# Shaping a minibinder for a lactoylglutathione lyase relative

The surface this binder covers is a patch of beta strands and neighbouring loops, where aromatic and sulfur-containing side chains mix with polar groups. It belongs to a putative Actinomycetes enzyme related to lactoylglutathione lyase. All structures and binding effects here are computed, and none has been tested experimentally.

Target sequence: MAAGRSETSGRPAAIRPDVRPPPDRGKIETVMTLTATVLDAPDAQSLARFYRDLLGWPLRDDEPGWATLRPTDGGAGLSFQTEPDYRRPTWPASGDDQRMMAHLDIKVDDLEAAGARAVAAGATLADFQPQDGVRVYLDPAGHPFCLFLEGW

Starting binder, a helical design of 66 residues: NNVTEEERKKAYSEIQIFILNQIMENPDKKLALKLIREEFKILKPYLNEEDIKKVEKSIKKYKDYQ

Modelled complex:
């Protein structure tokens, strides 16, 4: 299981007419920041290196079961966890096959150049391409992702 | 109908994103096509002729995909 994830949990306060709100805990407030999306992989380190090469983001964690990429501009990153029973997804979905569940959208300024970079890093162009301004690729673990132009 | 360029671009992006999400995530192709056509009907008044042709091409590609 991936280390370093934290969860908060809270329960709604019971409404009681005779309870004064406490000054420092009349409400519970928290800032929520999405730090990463976690992808399953057959090999977390291998998939992390694909996205490192694709996106140019440095590796941060780099362990056999867990690897992370963090963008240099401080946005949300990608994390990868090794799933021992990994099943390669099928896209478009078919029957009882493993579904992709989610996909990445990656904005680019040049579909041809970005596509060539994706293939050089190890992606496969998907057989089905429904739209001219978007290209669907499979990463080496079979996750679909889309490269798209601004305003497509 | 006086549609601004910003409104046109927004509507075009919305319909193409909606189509892509249905294709990527909805396993029921018949339902996906129905939902796409309903959304297209709503957004079509904001689109120009070129946009409409591109959206229809995307729908046809999906409809015809084996």
């Amino acid at each position: 299981m991936a280390a370093g994830r934290s969860e908060t949990s809270g329960r709604p306060a019971a409404i009681r007419p005779d309870v004064r709100p406490p000054p420092d805990r009349g409400k519970i407030e928290t800032v929520m920041t999405l730090t990463a999306t976690v992808l399953d992989a057959p090999d977390a380190q291998s998939l992390a290196r694909f996205y490192r090469d694709l996106l140019g983001w440095p590796l941060r964690d780099d362990e056999p079961g867990w690897a992370t990429l963090r963008p240099t501009d401080g946005g949300a990153g990608l994390s990868f966890q090794t799933e021992p029973d990994y099943r390669r997804p099928t896209w478009p979905a078919s029957g009882d096959d493993q579904r992709m569940m989610a996909h990445l959208d990656i904005k680019v300024d040049d579909l041809e150049a970005a596509g060539a970079r994706a293939v050089a890093a190890g992606a496969t162009l998907a057989d089905f391409q429904p739209q001219d301004g978007v290209r669907v690729y499979l990463d080496p673990a079979g996750h679909p992702f889309c490269l798209f132009l601004e305003g497509w | 109908n006086n549609v601004t360029e910003e409104e046109r671009k927004k509507a075009y992006s919305e319909i193409q994103i909606f189509i892509l999400n249905q294709i990527m995530e909805n396993p029921d192709k018949k339902l996906a096509l129905k939902l796409i056509r309903e959304e297209f009907k709503i957004l079509k008044p904001y689109l120009n002729e070129e946009d409409i042709k591109k959206v229809e091409k995307s729908i046809k590609k999906y409809k015809d995909y084996q």

The starting design has no reliably predicted position on the target. It serves as the running best until a variant improves on it, and only an improving variant's mutations are carried forward.

## 1. Met24Val + Glu25Ile + Pro27Trp

When Met24Val + Glu25Ile + Pro27Trp is introduced, predicted binding weakens. These mutations put branched side chains at the end of binder helix 1 and a large ring in the following loop. Neither design docks convincingly, so contacts cannot explain the loss.

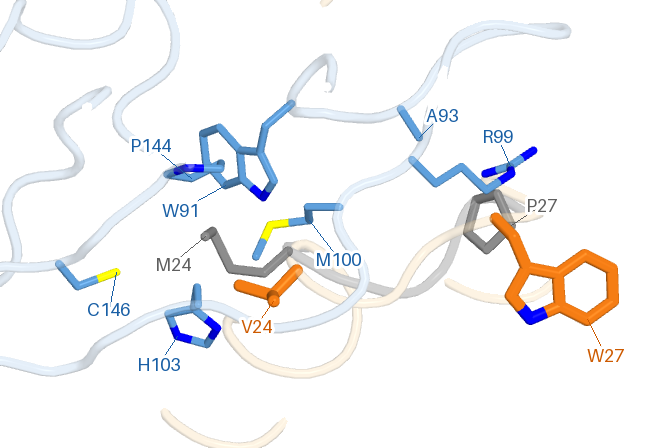
Met24Val and Pro27Trp, with old side chains gray, new ones orange, and target residues, including Trp91, Arg99 and His103, blue. These views use one predicted model apiece and draw its polar contacts as dashes; the discussion ignores those that don't recur across predictions.

## 2. Glu25Lys

The binder with Glu25Lys is predicted to match the running best. Reversing this charge in helix 1 leaves the binder's placement uncertain.

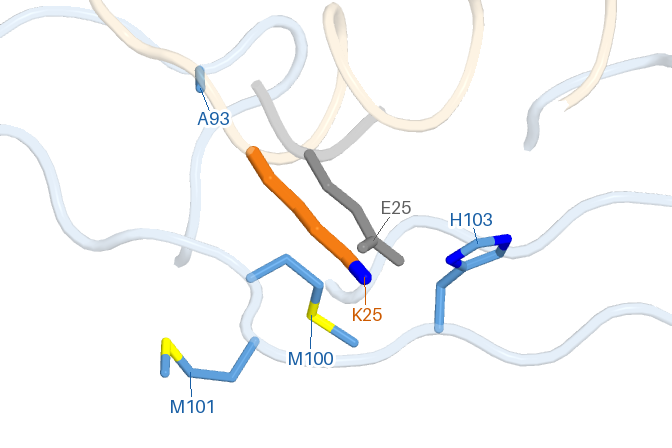
Glu25Lys with target Ala93, Met100, Met101 and His103.

## 3. Glu25Asp + Lys57Thr

Under Glu25Asp + Lys57Thr, the modelled interaction is essentially unaffected. Shortening the acid in helix 1 and removing a positive charge from helix 3 yields no dependable interface.

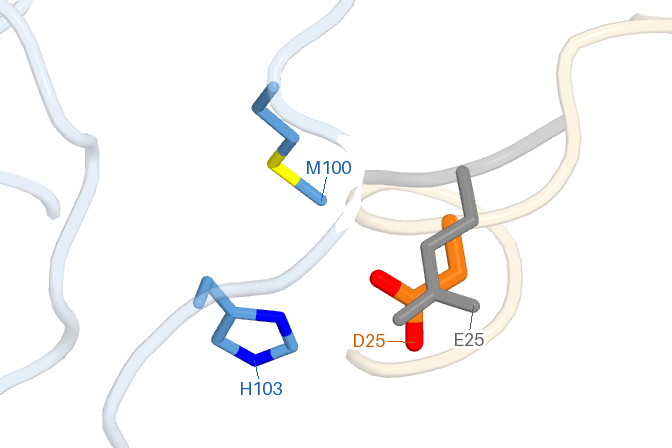
Glu25Asp with target Met100 and His103.

## 4. Ile19Tyr + Tyr65Leu

Introducing Ile19Tyr + Tyr65Leu weakens predicted binding. Helix 1 gains a ring and the binder's tail loses one, but without a trustworthy pose the cause remains open.

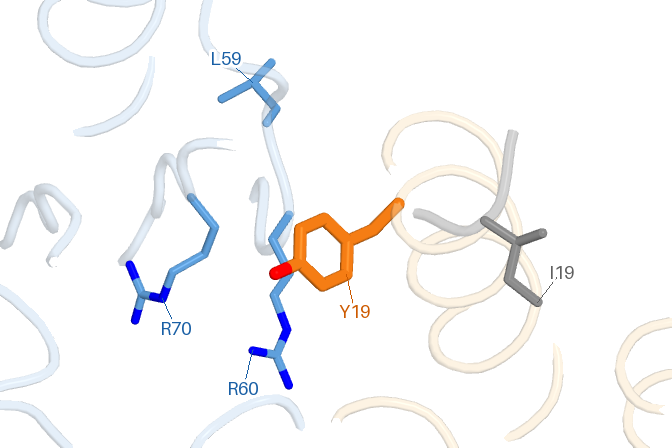
Ile19Tyr with target Leu59, Arg60 and Arg70, the old binder overlaid on the new pose.

## 5. Glu25Ala

The binder with Glu25Ala is expected to be comparable to the running best, and its placement stays unresolved. Neither removing nor reversing this charge helps, so it is probably not the sole obstacle.

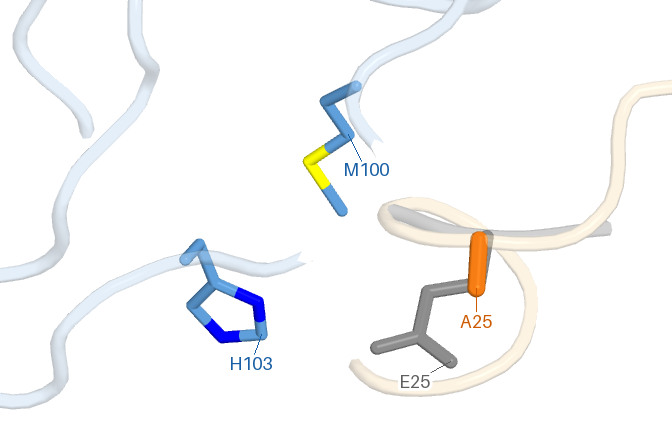
Glu25Ala with target Met100 and His103.

## 6. Met24Tyr + Glu25Met + Ser58Ala

Under Met24Tyr + Glu25Met + Ser58Ala, the predicted interaction is strongly favoured, making this the new running best. A well-defined pose now appears. Binder Tyr24 nestles against target Trp91, Met100, His103, Pro144 and Cys146, whose rings and sulfur atoms suit an aromatic partner. The backbone of binder Met25 hydrogen-bonds to target Arg99, while Ala58 in helix 3 grazes target Pro130 and Gln131. The tyrosine's packing plausibly matters, but no mutation is tested alone.

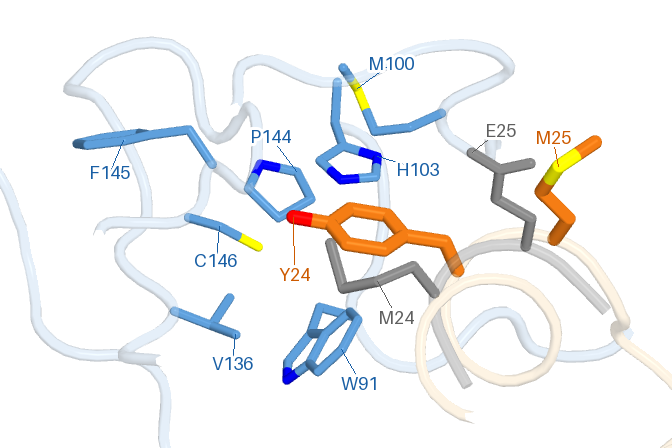
Met24Tyr and Glu25Met with target Trp91, Met100, His103 and Cys146.

## 7. Leu20Phe + Asn26Lys + Ala58Glu

When Leu20Phe + Asn26Lys + Ala58Glu is introduced, computed binding weakens. In helix 1, Phe20 keeps leucine's contacts with target Trp91 and Cys146 and adds His103. Binder Glu58 leans on target Gln131, and loop residue 26 still only brushes target Ala93. However, binder Tyr12 and Ile17 lose their packing against target Trp152, as binder Gln16 does against target Gln131. The added bulk may shift helix 1.

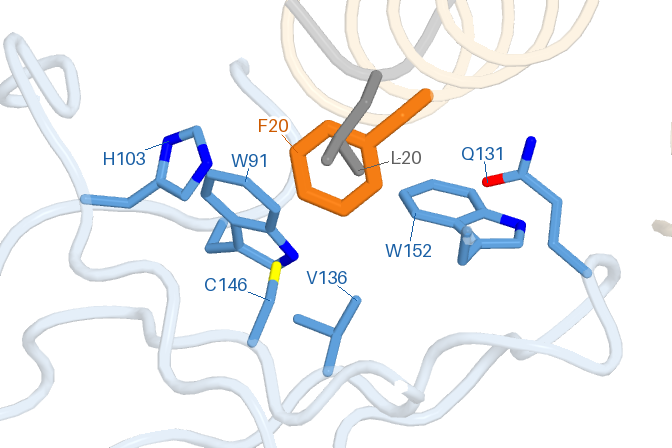
Leu20Phe with target Trp91, His103, Cys146 and Trp152.

## 8. Leu20Val + Ile23Thr + Tyr62Asn

The binder with Leu20Val + Ile23Thr + Tyr62Asn is predicted to be far weaker, and it loses its defined pose. Previously, binder Leu20 touched target Trp91 and Cys146, binder Ile23 covered target Trp91, Pro92, Phe128 and Pro130, and Tyr62 in helix 3 met target Pro92 and Phe128. Smaller or more polar replacements probably cover this nonpolar surface poorly.

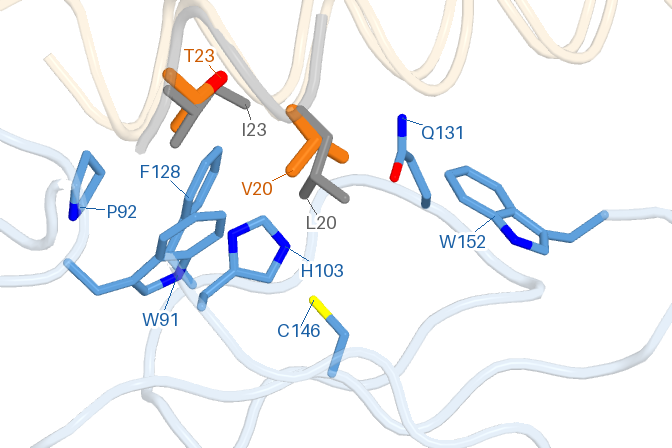
Ile23Thr and Leu20Val overlaid on the earlier pose, with target Trp91, Pro92, Phe128 and Cys146.

## 9. Ile17Arg

Under Ile17Arg, the modelled interaction is favoured, and the mutation is kept. Like isoleucine, this helix 1 arginine lies against target Trp152, but it also forms a salt bridge with Asp105 on a target strand. Its long, positively tipped side chain can do both jobs, apparently outweighing the lost contact between binder Tyr12 and target Trp152.

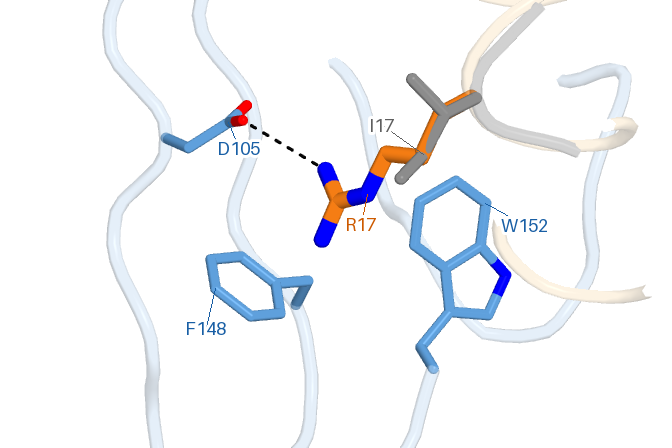
Ile17Arg with target Asp105, Phe148 and Trp152.

## 10. Pro27Gly + Lys30Glu + Leu31Ile

Introducing Pro27Gly + Lys30Glu + Leu31Ile leaves predicted binding essentially unchanged, so the running best stands. Binder Gly27 retains the backbone hydrogen bond with target Gly95 but gives up proline's packing against Ser94, Gly95 and Arg99. Some helix 1 contacts also lapse, at little apparent cost. Positions 30 and 31, in helix 2, make no lasting target contact in either design.

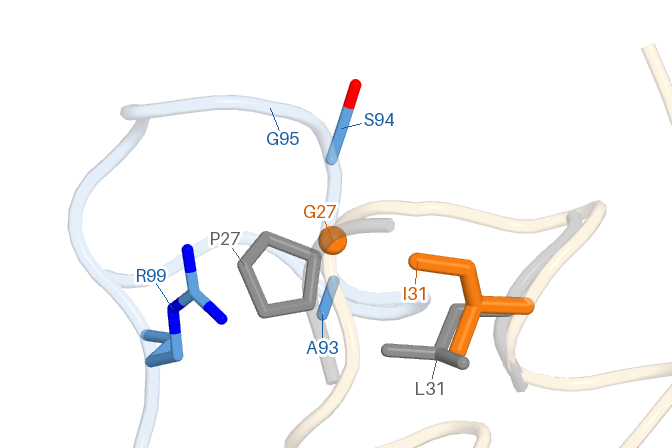
Pro27Gly and Leu31Ile with target Ser94, Gly95 and Arg99.

## 11. Gln16Asn + Tyr65Phe

The binder with Gln16Asn + Tyr65Phe is predicted to be stronger and becomes the running best. In helix 1, Asn16 still touches target Trp152 and bonds through its backbone to target Gln131, but loses glutamine's side-chain bond and packing with Gln131. Binder Phe65 rests on target Pro92 and Phe128, as tyrosine did. Binder Ser13 gains a hydrogen bond to the target backbone at Trp152, while binder Lys61 loses one at Gln129. The shorter amide may let helix 1 settle better, though its effect is not isolated.

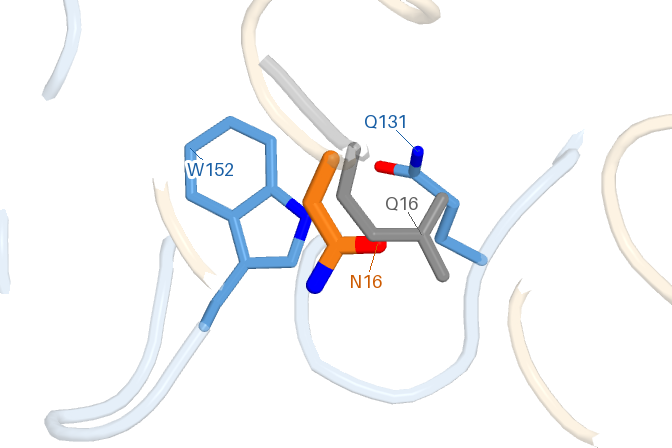
Gln16Asn with target Gln131 and Trp152.

## 12. Leu20Tyr + Tyr24Leu + Lys57Arg

Under Leu20Tyr + Tyr24Leu + Lys57Arg, the computed interaction is strongly disfavoured, and docking becomes unreliable. Binder position 24 loses the ring that met target Trp91 and His103, and the hydroxyl that bonded to the target backbone at Pro144 and Phe145. Binder Tyr20 may crowd leucine's place beside target Trp91, Cys146 and Trp152. Binder Lys57 had only skimmed target Asp132, making it a less likely cause.

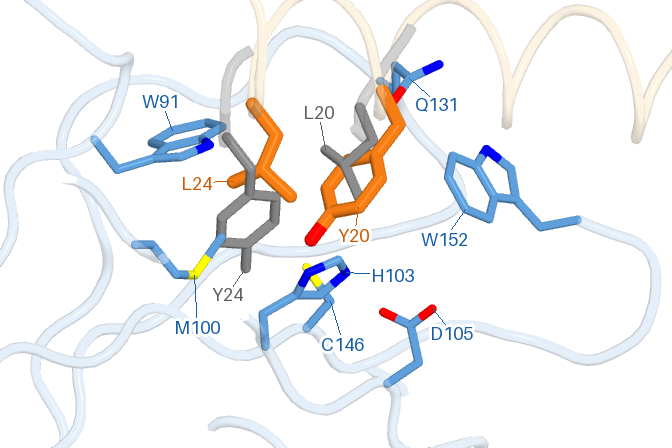
Tyr24Leu and Leu20Tyr with target Trp91, His103, Cys146 and Trp152.

## 13. Ile23Met + Pro27Gly + Phe65Tyr

When Ile23Met + Pro27Gly + Phe65Tyr is introduced, predicted binding improves, and all three mutations carry forward. Binder Met23 preserves isoleucine's packing partners and its backbone bond with target Ala93, and the restored Tyr65 stays on target Pro92 and Phe128. Binder Gly27 trades proline's packing for a backbone bond with target Gly95, while the backbone of binder Met25 regains its bond to target Arg99. Greater flexibility may ease the fit, but the credit cannot be divided.

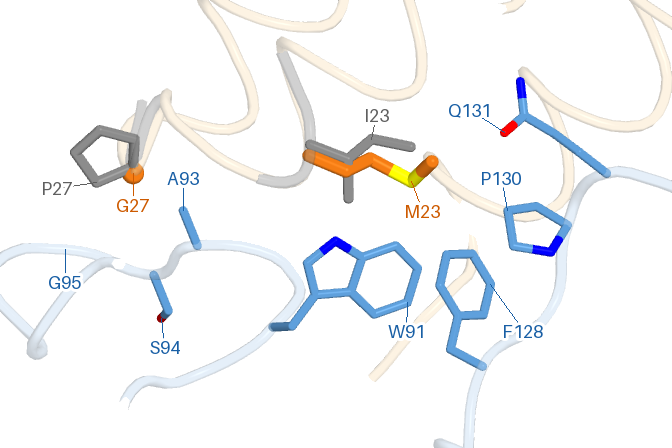
Ile23Met and Pro27Gly with target Trp91, Ala93, Gly95 and Phe128.

## 14. Asn16Gln + Leu35Lys

The binder with Asn16Gln + Leu35Lys is expected to be far weaker than the running best. Glutamine recovers its side-chain bond and packing with target Gln131, yet binder Met23 loses touch with target Pro92. Position 35 in helix 2 has no persistent target contact before or after, so any effect is probably indirect, perhaps through the binder's fold.

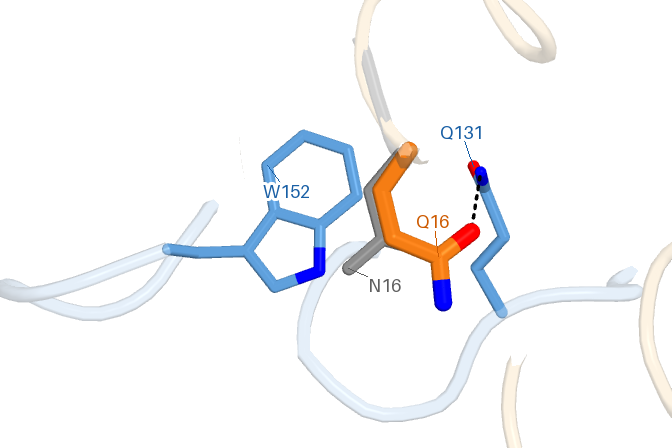
Asn16Gln with target Gln131 and Trp152.

## 15. Asn16Gln + Lys30Glu + Leu31Ile

Under Asn16Gln + Lys30Glu + Leu31Ile, the predicted interaction is disfavoured. Glutamine again adds a bond to target Gln131, and helix 1 gains other contacts, although binder Met25 leaves target Met101. These contacts do not explain the decline. The helix 2 mutations remain off the interface and were tolerated in variant 10, which casts suspicion on glutamine.

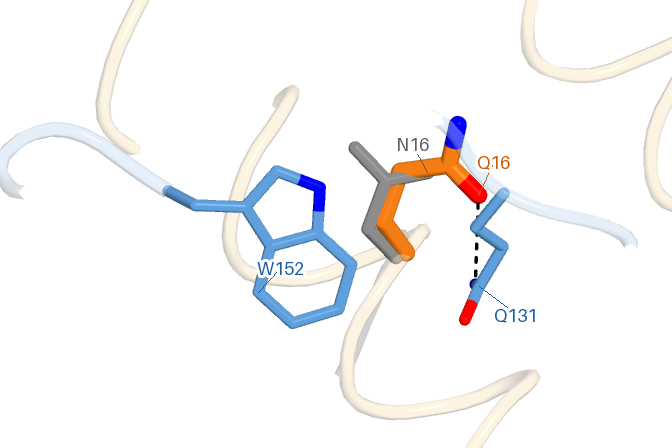
Asn16Gln with target Gln131 and Trp152, the old binder overlaid on the new pose.

## 16. Asn16Asp + Ala58Gly + Tyr65His

Introducing Asn16Asp + Ala58Gly + Tyr65His greatly weakens modelled binding and leaves no credible pose. Aspartate puts a charge where asparagine met target Trp152. Glycine removes the methyl group that touched target Pro130 and may loosen helix 3, while histidine offers target Pro92 and Phe128 a smaller, more polar ring. Any of these could contribute.

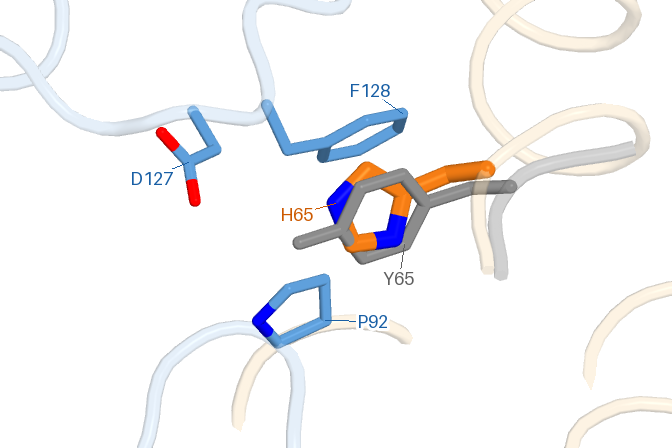
Tyr65His with target Pro92, Asp127 and Phe128.

## 17. Glu5Asp + Asn16Gln + Lys30Glu

The binder with Glu5Asp + Asn16Gln + Lys30Glu is predicted to be much weaker. Binder positions 5 and 30 form no stable target contacts in either design. As in variant 14, glutamine engages target Gln131 more fully while binder Met23 loses target Pro92. Every return to glutamine fares worse, suggesting that its extra length is unhelpful, although other mutations always accompany it.

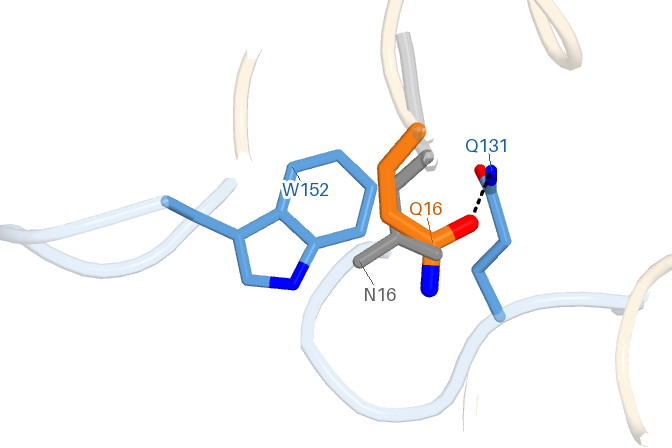
Asn16Gln with target Gln131 and Trp152.

## What this target wants from a binder

The overall best is variant 13, which has a confidently modelled interface and far better predicted binding than the start. It carries Gln16Asn + Ile17Arg + Ile23Met + Met24Tyr + Glu25Met + Pro27Gly + Ser58Ala.

Final sequence: NNVTEEERKKAYSEINRFILNQMYMNGDKKLALKLIREEFKILKPYLNEEDIKKVEKAIKKYKDYQ

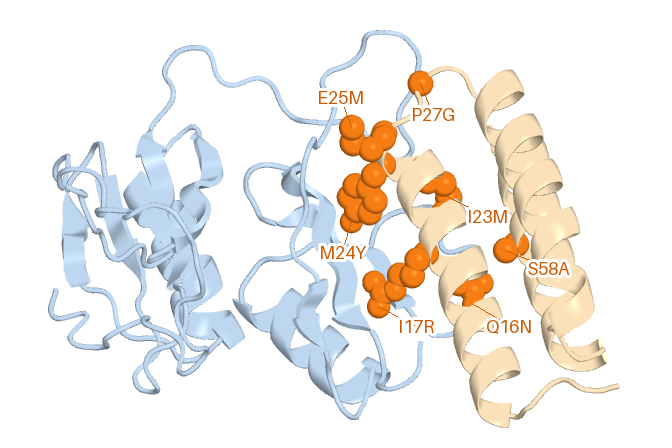
The final complex, with the target pale blue, the binder pale orange, and side chains that differ from the start as orange spheres.

The predictions favour an interface built on binder helix 1: tyrosine at 24 among target Trp91, Met100 and His103, leucine at 20 beside target Cys146, and a sizeable nonpolar residue such as methionine at 23. They favour arginine at 17 to pair with target Asp105, the only gain traced to a single mutation, and a short neutral amide at 16. Binder Met25 and Gly27 add backbone bonds to a target loop, while alanine at 58 and aromatic rings at 62 and 65 cover target Pro130, Pro92 and Phe128.

Judging from combined mutations, the changes to avoid are rings at binder position 20, glutamine or aspartate at 16, loss of the ring at 24, and smaller, more polar side chains at 23, 62 and 65.